The target is a bacterial chorismate mutase: MSKKEIDKIRKGIDKIDLQLLYLFNRRAELVLEMAKTKVKIGEKLFDPKRERDVFVSITEKNPGPLSPDAIVRLYERIIDESRRLERTEVYDKEKE

The starting binder is an antibody Fv: VH: EVQLVESGGGLVQPGKSLKLSCEASGFTSDFDIMHWVRQAPGRGLESVAYIGLTESLTKYADAVKGRFTVSRDNAKNLLFLQMNILKSEDTAMYYCAREAPLTYYWGQGTMVTVSS VL: DIQMTQSPSSLPASLGDRVTINCQASQDIGKFLNWYQQKPGKAPKLLIYYADYLQDGVPSRFSGSGSGRDSSFTISSLESEDIGSYYCQQTRDHLITFGPGTKLEIK

Structure prediction before any mutation:
């Protein structure tokens, strides 16, 4: 595999990383919208049934090559960061 | 095939109101960030409004703040721009633009002429 | 709002020339910058995204570079179909903003 071929593959990965970055932030915007709505109607932010449904869904739809366990670990991190964002942008700002 | 079609432009007197629409079709995503961008005759592109995936996040250019309101109906794939207290400097071609990860999709525009 | 400037505003050039257009942002935008071509009466067409990535279907004679506050756009060898106006666009903020444009003309 030539250096030019490696550079071409790297550029392809970079394009995918830009798409992932966009989608992570698009997902985060909806998460914040949901959190603001839940605060307004008095519902709690943590929804363990919803989290389980997400894990079942992504595992069922996963075509690979990432394993089901790898996909679950990635989504655990995404959900953890979403909770951190909700706390910072919704919960903490409501106390002001 | 994806398509954005603006409508609602026309000739209107200063101080009056006009509501623009943009209909999206053929997109696989139900939610995308949308923009209104205008271009006065013989002039450059000027962003007018930003709307996030819902109506909870909007931004406006200083020239239109307090006069224009962007809104959306995601169930119908519609984007709107309510333009109040129109001025001659609002005369322009108005485009809707749909943001995607690596590109922007544009409509062909609808012309608004504000003249007495 | 992030303000964008662009130079030159008008660019007469001959076929085959190397053409360069510069763009400057009022603050650091990293590589969150696009370049558009616009023909009279048409919607803008995206040529370059993320400062230096060529959009699919765009000829390789077009290129972009830069990061931070300064970016440039280059046509390596001007062709007659390249006549039109060119705009830089920052995509760092929610409210996108454009440079004032460069009108590219055959001299």
């Amino acid at each position: 595999m030539s250096k030019k071929e490696i550079d071409k593959i790297r550029k392809g990965i970079d394009k995918i990383d830009l798409q992932l970055l966009y989608l992570f932030n698009r997902r985060a915007e909806l998460v914040l919208e949901m959190a603001k709505t839940k605060v307004k109607i008095g519902e709690k932010l943590f929804d363990p049934k919803r989290e389980r449904d997400v894990f079942v869904s992504i595992t069922e739809k996963n075509p690979g090559p990432l394993s089901p366990d790898a996909i679950v670990r990635l989504y655990e991190r995404i959900i953890d960061e979403s909770r951190r964002l909700e706390r910072t942008e919704v919960y903490d700002k409501e106390k002001e | 095939e994806v398509q954005l079609v603006e409508s609602g432009g026309g000739l209107v007197q200063p101080g009056k109101s006009l509501k623009l629409s943009c209909e999206a079709s053929g997109f696989t995503s139900d939610f995308d960030i949308m923009h209104w961008v205008r271009q006065a005759p013989g002039r450059g592109l000027e962003s007018v409004a930003y709307i996030g995936l819902t109506e909870s996040l909007t931004k406006y250019a200083d020239a239109v703040k307090g006069r224009f309101t962007v809104s959306r109906d995601n169930a119908k794939n519609l984007l709107f721009l309510q333009m109040n207290i129109l001025k001659s400097e609002d005369t322009a071609m108005y485009y809707c633009a749909r943001e995607a990860p690596l590109t922007y999709y544009w409509g062909q525009g609808t012309m608004v002429t504000v003249s007495s | 709002d992030i303000q964008m400037t662009q130079s030159p505003s008008s660019l007469p050039a001959s076929l085959g020339d190397r053409v360069t257009i510069n763009c400057q942002a009022s603050q650091d935008i990293g590589k969150f910058l696009n370049w558009y071509q616009q023909k009279p009466g048409k919607a803008p067409k995206l040529l370059i995204y993320y400062a230096d990535y060529l959009q699919d279907g765009v000829p390789s004679r077009f290129s972009g570079s830069g990061s931070g506050r300064d970016s440039s756009f280059t046509i390596s060898s001007l062709e007659s179909e390249d006549i039109g106006s060119y705009y830089c666009q920052q995509t760092r903020d929610h409210l996108i903003t454009f440079g004032p444009g460069t009108k590219l003309e055959i001299k």

The site is a helical surface where target Leu18, Tyr22 and Leu30 lie among charged residues. Initially, CDR-H1 meets target Arg26, CDR-H2 covers Arg26 to Glu33, CDR-H3 rests on Leu18, Gln19 and Tyr22, and CDR-L2 reaches Asp14, Lys15 and Leu18.

All structures and binding effects here are computed, not measured. Numbering is sequential along each chain, and each candidate is built on and compared with the reference, the best design so far.

## Candidate 1

Heavy-chain Ala100Gly in CDR-H3 is paired with light-chain Tyr49Leu in the framework. The old residues only graze target Tyr22 and Lys15, respectively. Predicted affinity turns out lower. No reliable pose emerges, so contacts cannot explain the loss.

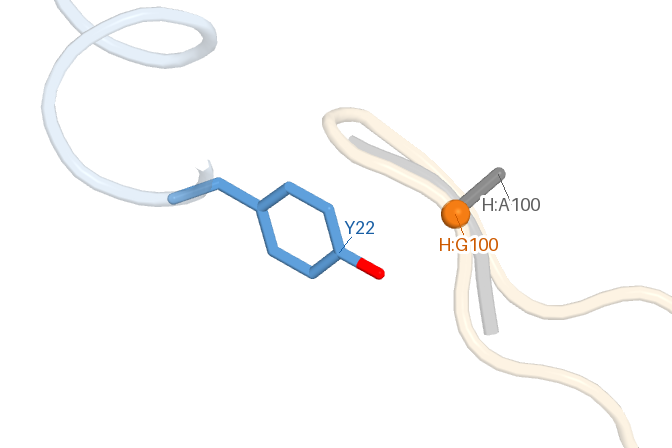
Heavy-chain Ala100Gly beside target Tyr22, with the old side chain gray, the new one orange and target residues blue. Throughout, dashed lines are the polar contacts of just the one model drawn; the text follows the consensus of the predictions, so the two can differ.

## Candidate 2

Light-chain Lys31Tyr changes a CDR-L1 residue with no stable target contact. Against the reference, it ranks lower for predicted binding. The complex cannot be modelled with confidence, and the cause stays open.

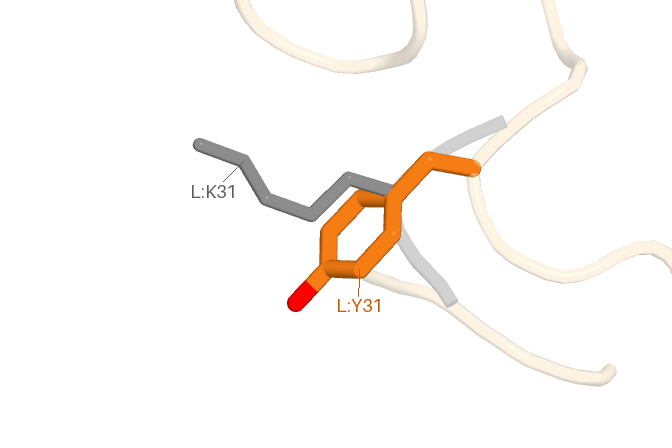
Light-chain Lys31Tyr, with no target residue near enough to draw.

## Candidate 3

Heavy-chain Leu57Arg/Pro101Tyr replaces a CDR-H2 leucine that brushes target Glu29 and a CDR-H3 proline lying against target Gln19 and Tyr22. Incorporating the pair is expected to reduce affinity. The pose is uncertain. Losing proline may loosen the loop, but either mutation could be responsible.

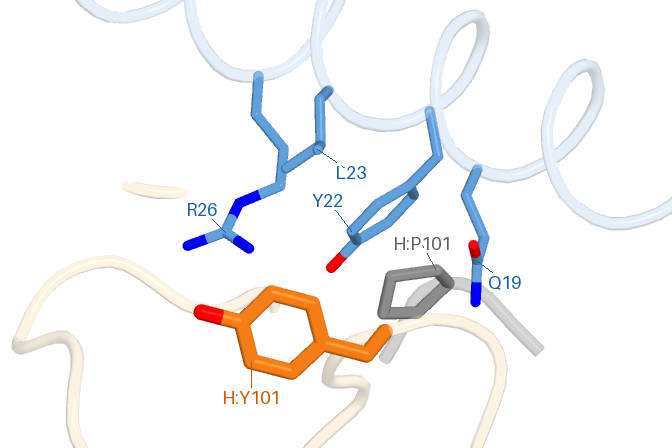
Heavy-chain Pro101Tyr with target Gln19, Tyr22, Leu23 and Arg26.

## Candidate 4

Heavy-chain Thr54Ser removes a methyl group from a CDR-H2 residue resting against target Glu33. The target is predicted to be bound better than by the reference, so the mutation is kept.

The serine hydrogen-bonds to target Glu33, perhaps because an unbranched side chain aims its hydroxyl more freely. Among other shifts, light-chain His94 gains a hydrogen bond to target Glu29, and light-chain Tyr53 trades its bond to target Asp14 for contact with Leu18.

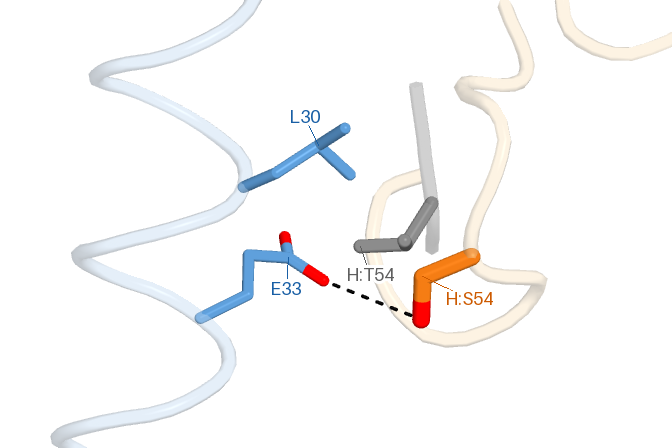
Heavy-chain Thr54Ser with target Leu30 and Glu33.

## Candidate 5

Heavy-chain Ser54Asn/Leu102Val alters that serine, bonded to target Glu33, and a CDR-H3 leucine touching target Leu18 and Gln19. The pair compromises predicted affinity. No dependable pose is found. Asparagine may fit the hydrogen bond poorly, or valine may be too short, but the two effects cannot be separated.

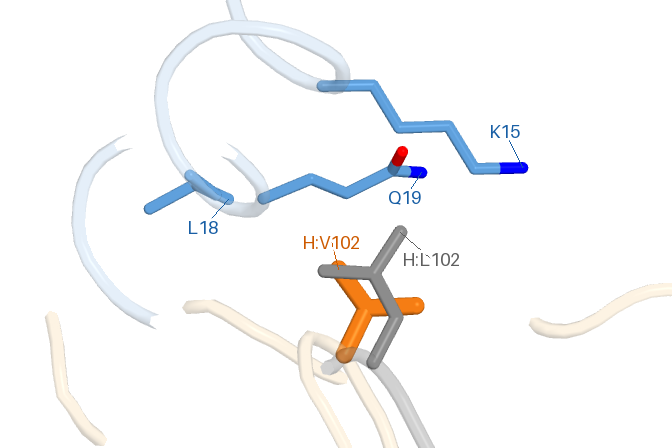
Heavy-chain Leu102Val with target Lys15, Leu18 and Gln19.

## Candidate 6

Heavy-chain Ser56Met in CDR-H2 comes with light-chain His94Arg in CDR-L3. The old residues hydrogen-bond to target Glu33 and Glu29, respectively. The prediction is a better binder, and both mutations carry forward.

Methionine lies along target Glu33, Lys36 and Lys40, whose carbon stems can offer nonpolar surface despite their charged tips. Arginine forms a salt bridge with target Glu29, and heavy-chain Leu53 and Ser54 gain backbone hydrogen bonds to target Glu33. Broader packing and charge pairing could both contribute.

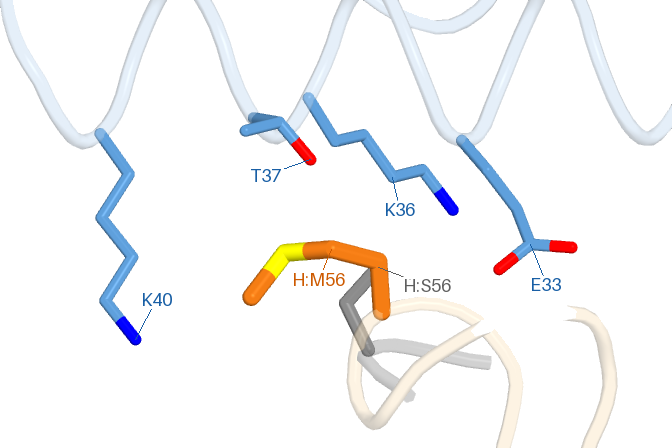
Heavy-chain Ser56Met with target Glu33, Lys36, Thr37 and Lys40, the old binder overlaid on the new pose.

## Candidate 7

Heavy-chain Phe31Leu in CDR-H1 is combined with light-chain Tyr49Leu. The phenylalanine has a backbone hydrogen bond to target Arg26, while the tyrosine skims target Lys15. Computed affinity turns out far lower.

The backbone bond survives and only the faint lysine contact disappears, which hardly explains so large a drop. Both candidates containing light-chain Tyr49Leu lose, though neither isolates it.

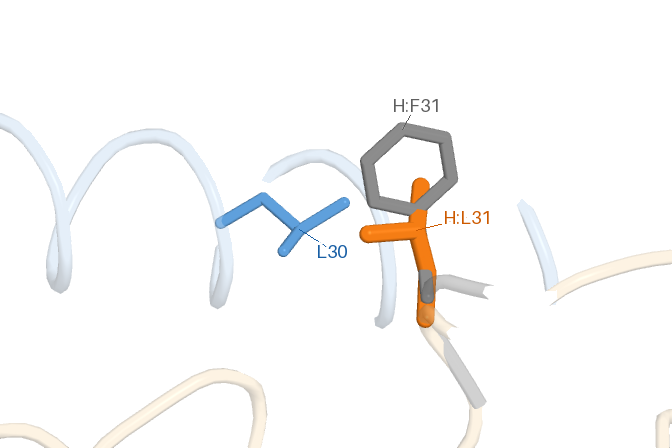
Heavy-chain Phe31Leu beside target Leu30.

## Candidate 8

Heavy-chain Leu57Ile moves the branch point of a side chain now nestled against target Glu29 and Glu33. It ranks below the reference for modelled binding. Isoleucine touches target Glu33 and Lys36 instead, suggesting that shape and reach toward Glu29 matter beyond hydrophobicity.

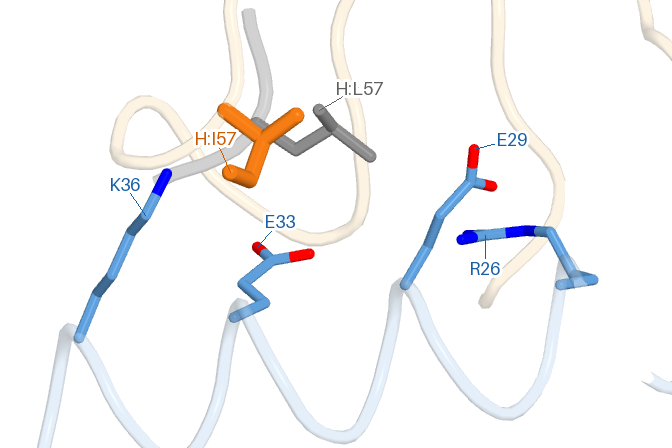
Heavy-chain Leu57Ile with target Arg26, Glu29, Glu33 and Lys36.

## Candidate 9

Heavy-chain Ala100Lys/Leu102Phe enlarges two CDR-H3 residues. The alanine just reaches target Tyr22, and the leucine currently contacts target Lys15 and Gln19. Incorporating both is predicted to reduce affinity.

Lysine still only grazes target Tyr22, phenylalanine shifts to target Leu18, and heavy-chain Pro101 loses target Gln19. The added bulk may unseat the loop.

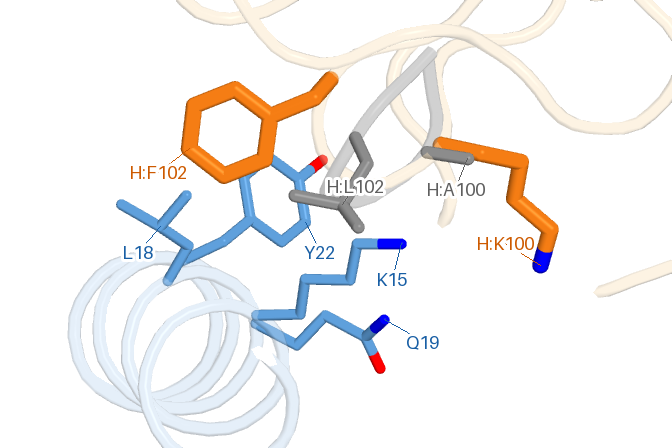
Heavy-chain Ala100Lys/Leu102Phe with target Lys15, Leu18, Gln19 and Tyr22.

## Candidate 10

In heavy-chain Asp32Thr/Ser54Arg, the CDR-H1 aspartate has no persistent contact, its initial salt bridge to target Arg26 having lapsed. The serine holds target Glu33 through backbone and side-chain hydrogen bonds. The target is expected to be bound far worse than by the reference.

Neither new residue engages the target steadily, and heavy-chain Leu53 loses its hold on target Leu30 and Glu33. Arginine may be too large here despite its complementary charge, although the threonine could also contribute.

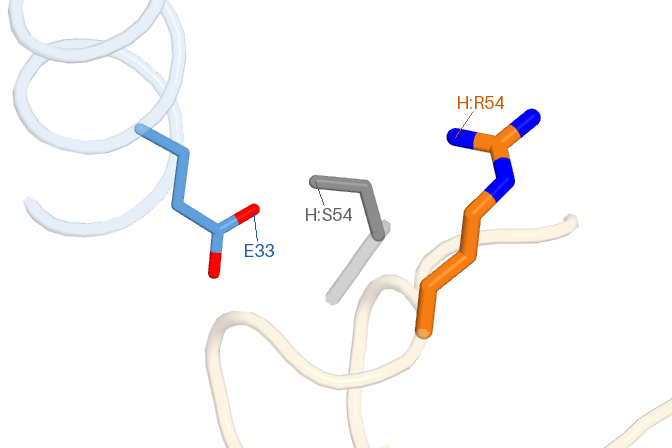
Heavy-chain Ser54Arg beside target Glu33.

## Candidate 11

Heavy-chain Asp32Ser/Met56Arg changes the same unengaged aspartate and the methionine spanning target Glu33, Lys36 and Lys40. The pair weakens predicted affinity.

Arginine puts positive charge near target Lys40, and heavy-chain Leu53 and Ser54 lose their backbone bonds to target Glu33. Repulsion is plausible, but a cost from losing the aspartate cannot be excluded.

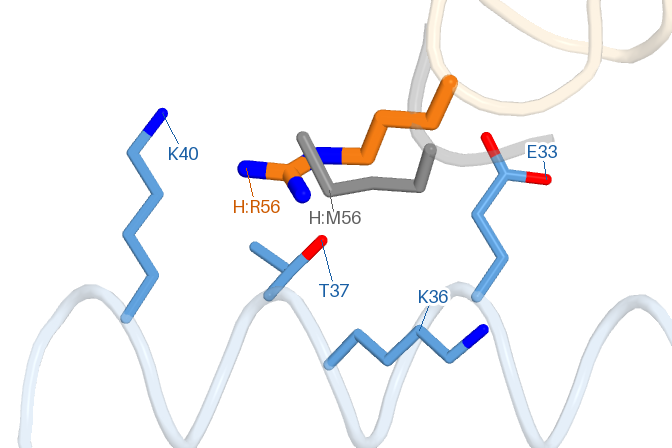
Heavy-chain Met56Arg with target Glu33, Lys36, Thr37 and Lys40.

## Candidate 12

Heavy-chain Leu53Phe in CDR-H2 joins light-chain Tyr53Trp in CDR-L2. The leucine touches target Leu30 and has a backbone bond to Glu33, while the tyrosine rests on target Leu18. This is probably a better binder by the prediction, and it becomes the reference.

Phenylalanine keeps the leucine's contacts, tryptophan spreads across target Asp14, Lys15 and Leu18, and light-chain Phe32 also reaches target Leu18. Wider aromatic coverage may explain the gain, though neither mutation is tested alone.

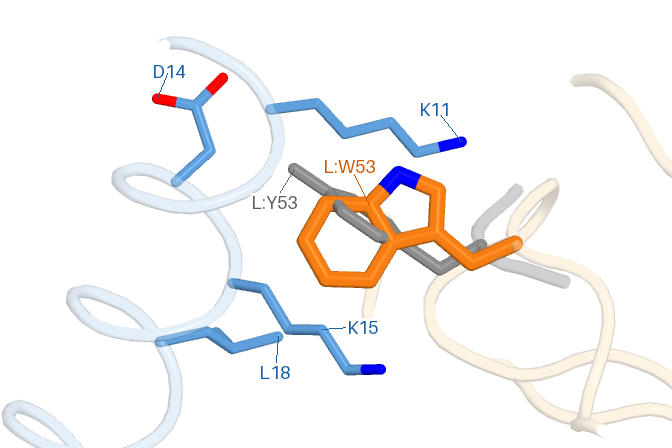
Light-chain Tyr53Trp with target Lys11, Asp14, Lys15 and Leu18.

## Candidate 13

Heavy-chain Glu99Gln neutralizes a CDR-H3 residue that leans on target Tyr22 and hydrogen-bonds to it. Modelled affinity comes out lower. Packing remains, but a backbone bond replaces the side-chain one. The carboxylate is probably the better partner for the tyrosine hydroxyl.

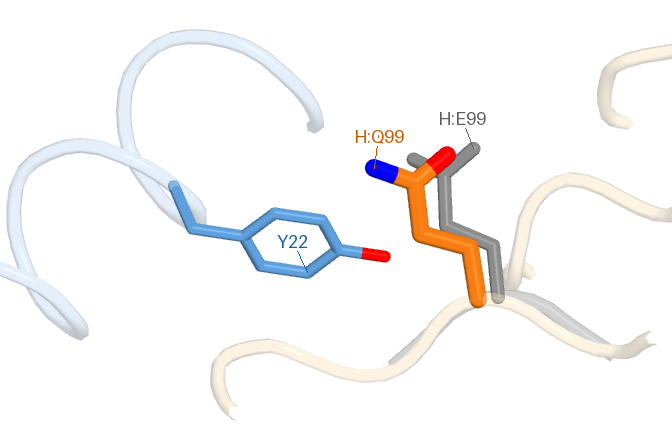
Heavy-chain Glu99Gln beside target Tyr22.

## Candidate 14

Light-chain Phe32Gly removes a CDR-L1 ring touching target Leu18. It ranks about level with the reference for predicted binding and is not kept. The contact vanishes, perhaps at little cost because other binder residues already cover that leucine.

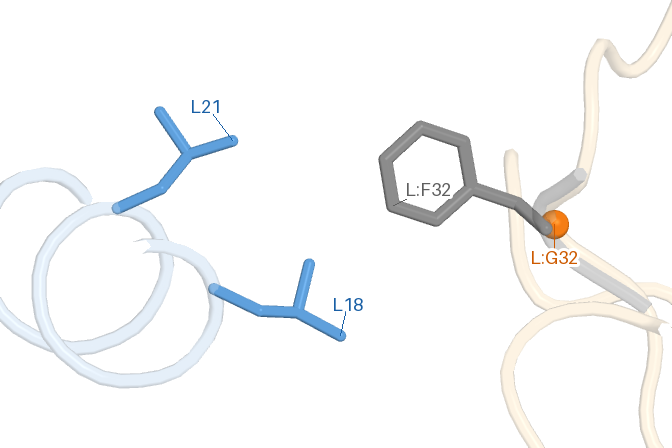
Light-chain Phe32Gly with target Leu18 and Leu21.

## Candidate 15

Heavy-chain Leu102Gly accompanies light-chain Arg94Asp. The leucine contacts target Lys15, Leu18 and Gln19, while the arginine pairs with target Glu29 and lies near target Arg26. Together they are expected to reduce affinity sharply.

There is no trustworthy pose to inspect. Stripping away the leucine's packing and facing a glutamate with another acid are both plausible causes.

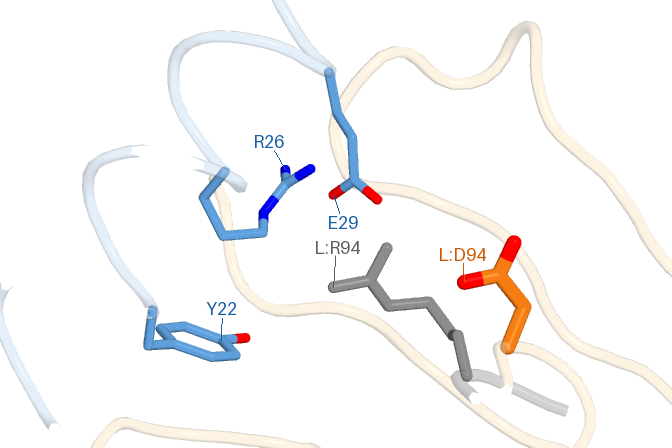
Light-chain Arg94Asp with target Tyr22, Arg26 and Glu29, the variant overlaid on the earlier design's pose.

## Candidate 16

Light-chain Gln55Glu adds charge at a CDR-L2 position with no lasting target contact. The target is predicted to be bound about as well as by the reference, which stays in place. Glutamate also finds no steady partner, which likely explains the tie.

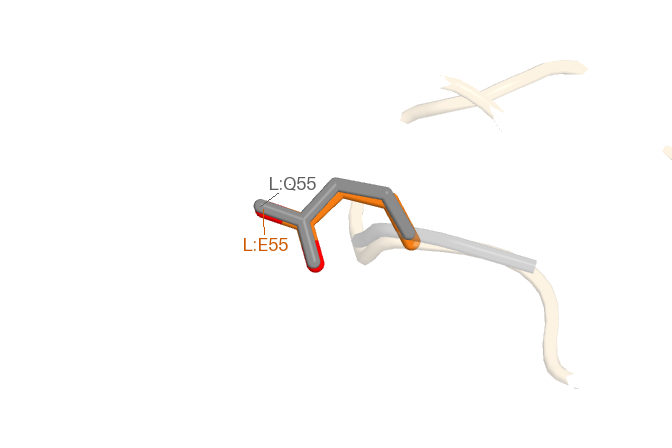
Light-chain Gln55Glu, with no target residue near enough to draw.

## Candidate 17

Heavy-chain Phe53Tyr is paired with light-chain Gln55Glu. The phenylalanine contacts target Leu30 and has a backbone bond to Glu33, while the glutamine is unengaged. The computed effect is roughly neutral, and neither is adopted.

Tyrosine keeps the backbone bond but loses target Leu30, and glutamate remains unpaired. That packing contact may be dispensable while the bond holds.

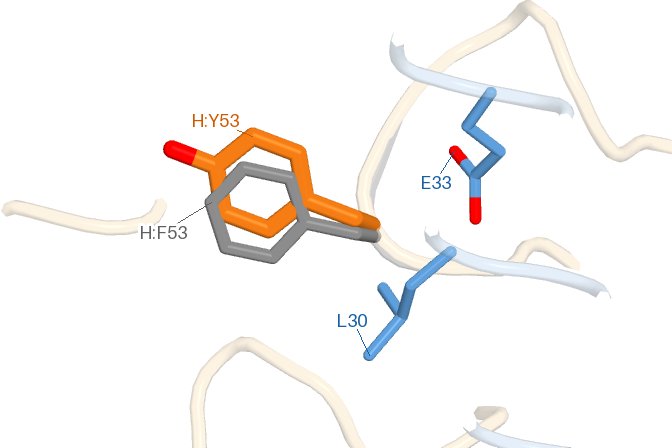
Heavy-chain Phe53Tyr with target Leu30 and Glu33.

## What the predictions favor

The best design overall is candidate 12: VH: EVQLVESGGGLVQPGKSLKLSCEASGFTSDFDIMHWVRQAPGRGLESVAYIGFSEMLTKYADAVKGRFTVSRDNAKNLLFLQMNILKSEDTAMYYCAREAPLTYYWGQGTMVTVSS VL: DIQMTQSPSSLPASLGDRVTINCQASQDIGKFLNWYQQKPGKAPKLLIYYADWLQDGVPSRFSGSGSGRDSSFTISSLESEDIGSYYCQQTRDRLITFGPGTKLEIK

It carries heavy-chain Leu53Phe/Thr54Ser/Ser56Met and light-chain Tyr53Trp/His94Arg. Its predicted binding is far better than that of the start, with moderate confidence in the modelled interface.

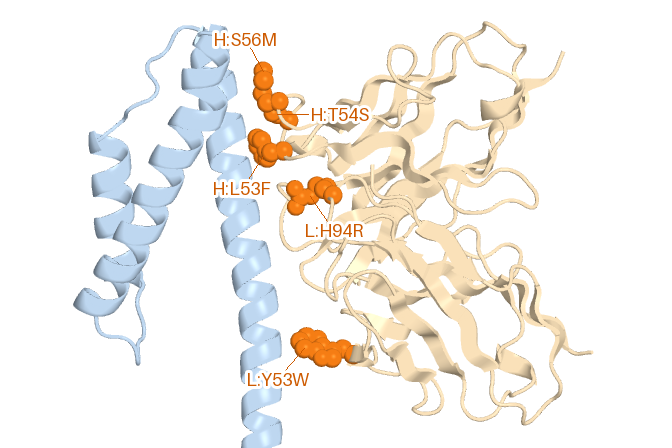
The final complex, with the target pale blue, the binder pale orange and side chains that differ from the start as orange spheres.

Around target Glu33, the predictions favor a closely fitted CDR-H2. Small, hydrogen-bonding heavy-chain Ser54 is the only gain isolated by a single mutation. Beside it, the favored heavy-chain residues are phenylalanine or tyrosine at 53, flexible, uncharged Met56, and leucine over isoleucine at 57.

Across the rest of the site, they favor positive light-chain Arg94 opposite target Glu29 and acidic heavy-chain Glu99 at target Tyr22. Heavy-chain Pro101 and Leu102 supply compact nonpolar packing, and light-chain Trp53 lays a broad ring over target Asp14, Lys15 and Leu18.

They argue against neutralizing heavy-chain Glu99 or introducing light-chain Lys31Tyr. On evidence from paired mutations only, they also disfavor arginine at heavy-chain 54 or 56, resizing heavy-chain Leu102, an acid at light-chain 94, and leucine in place of heavy-chain Phe31 or light-chain Tyr49.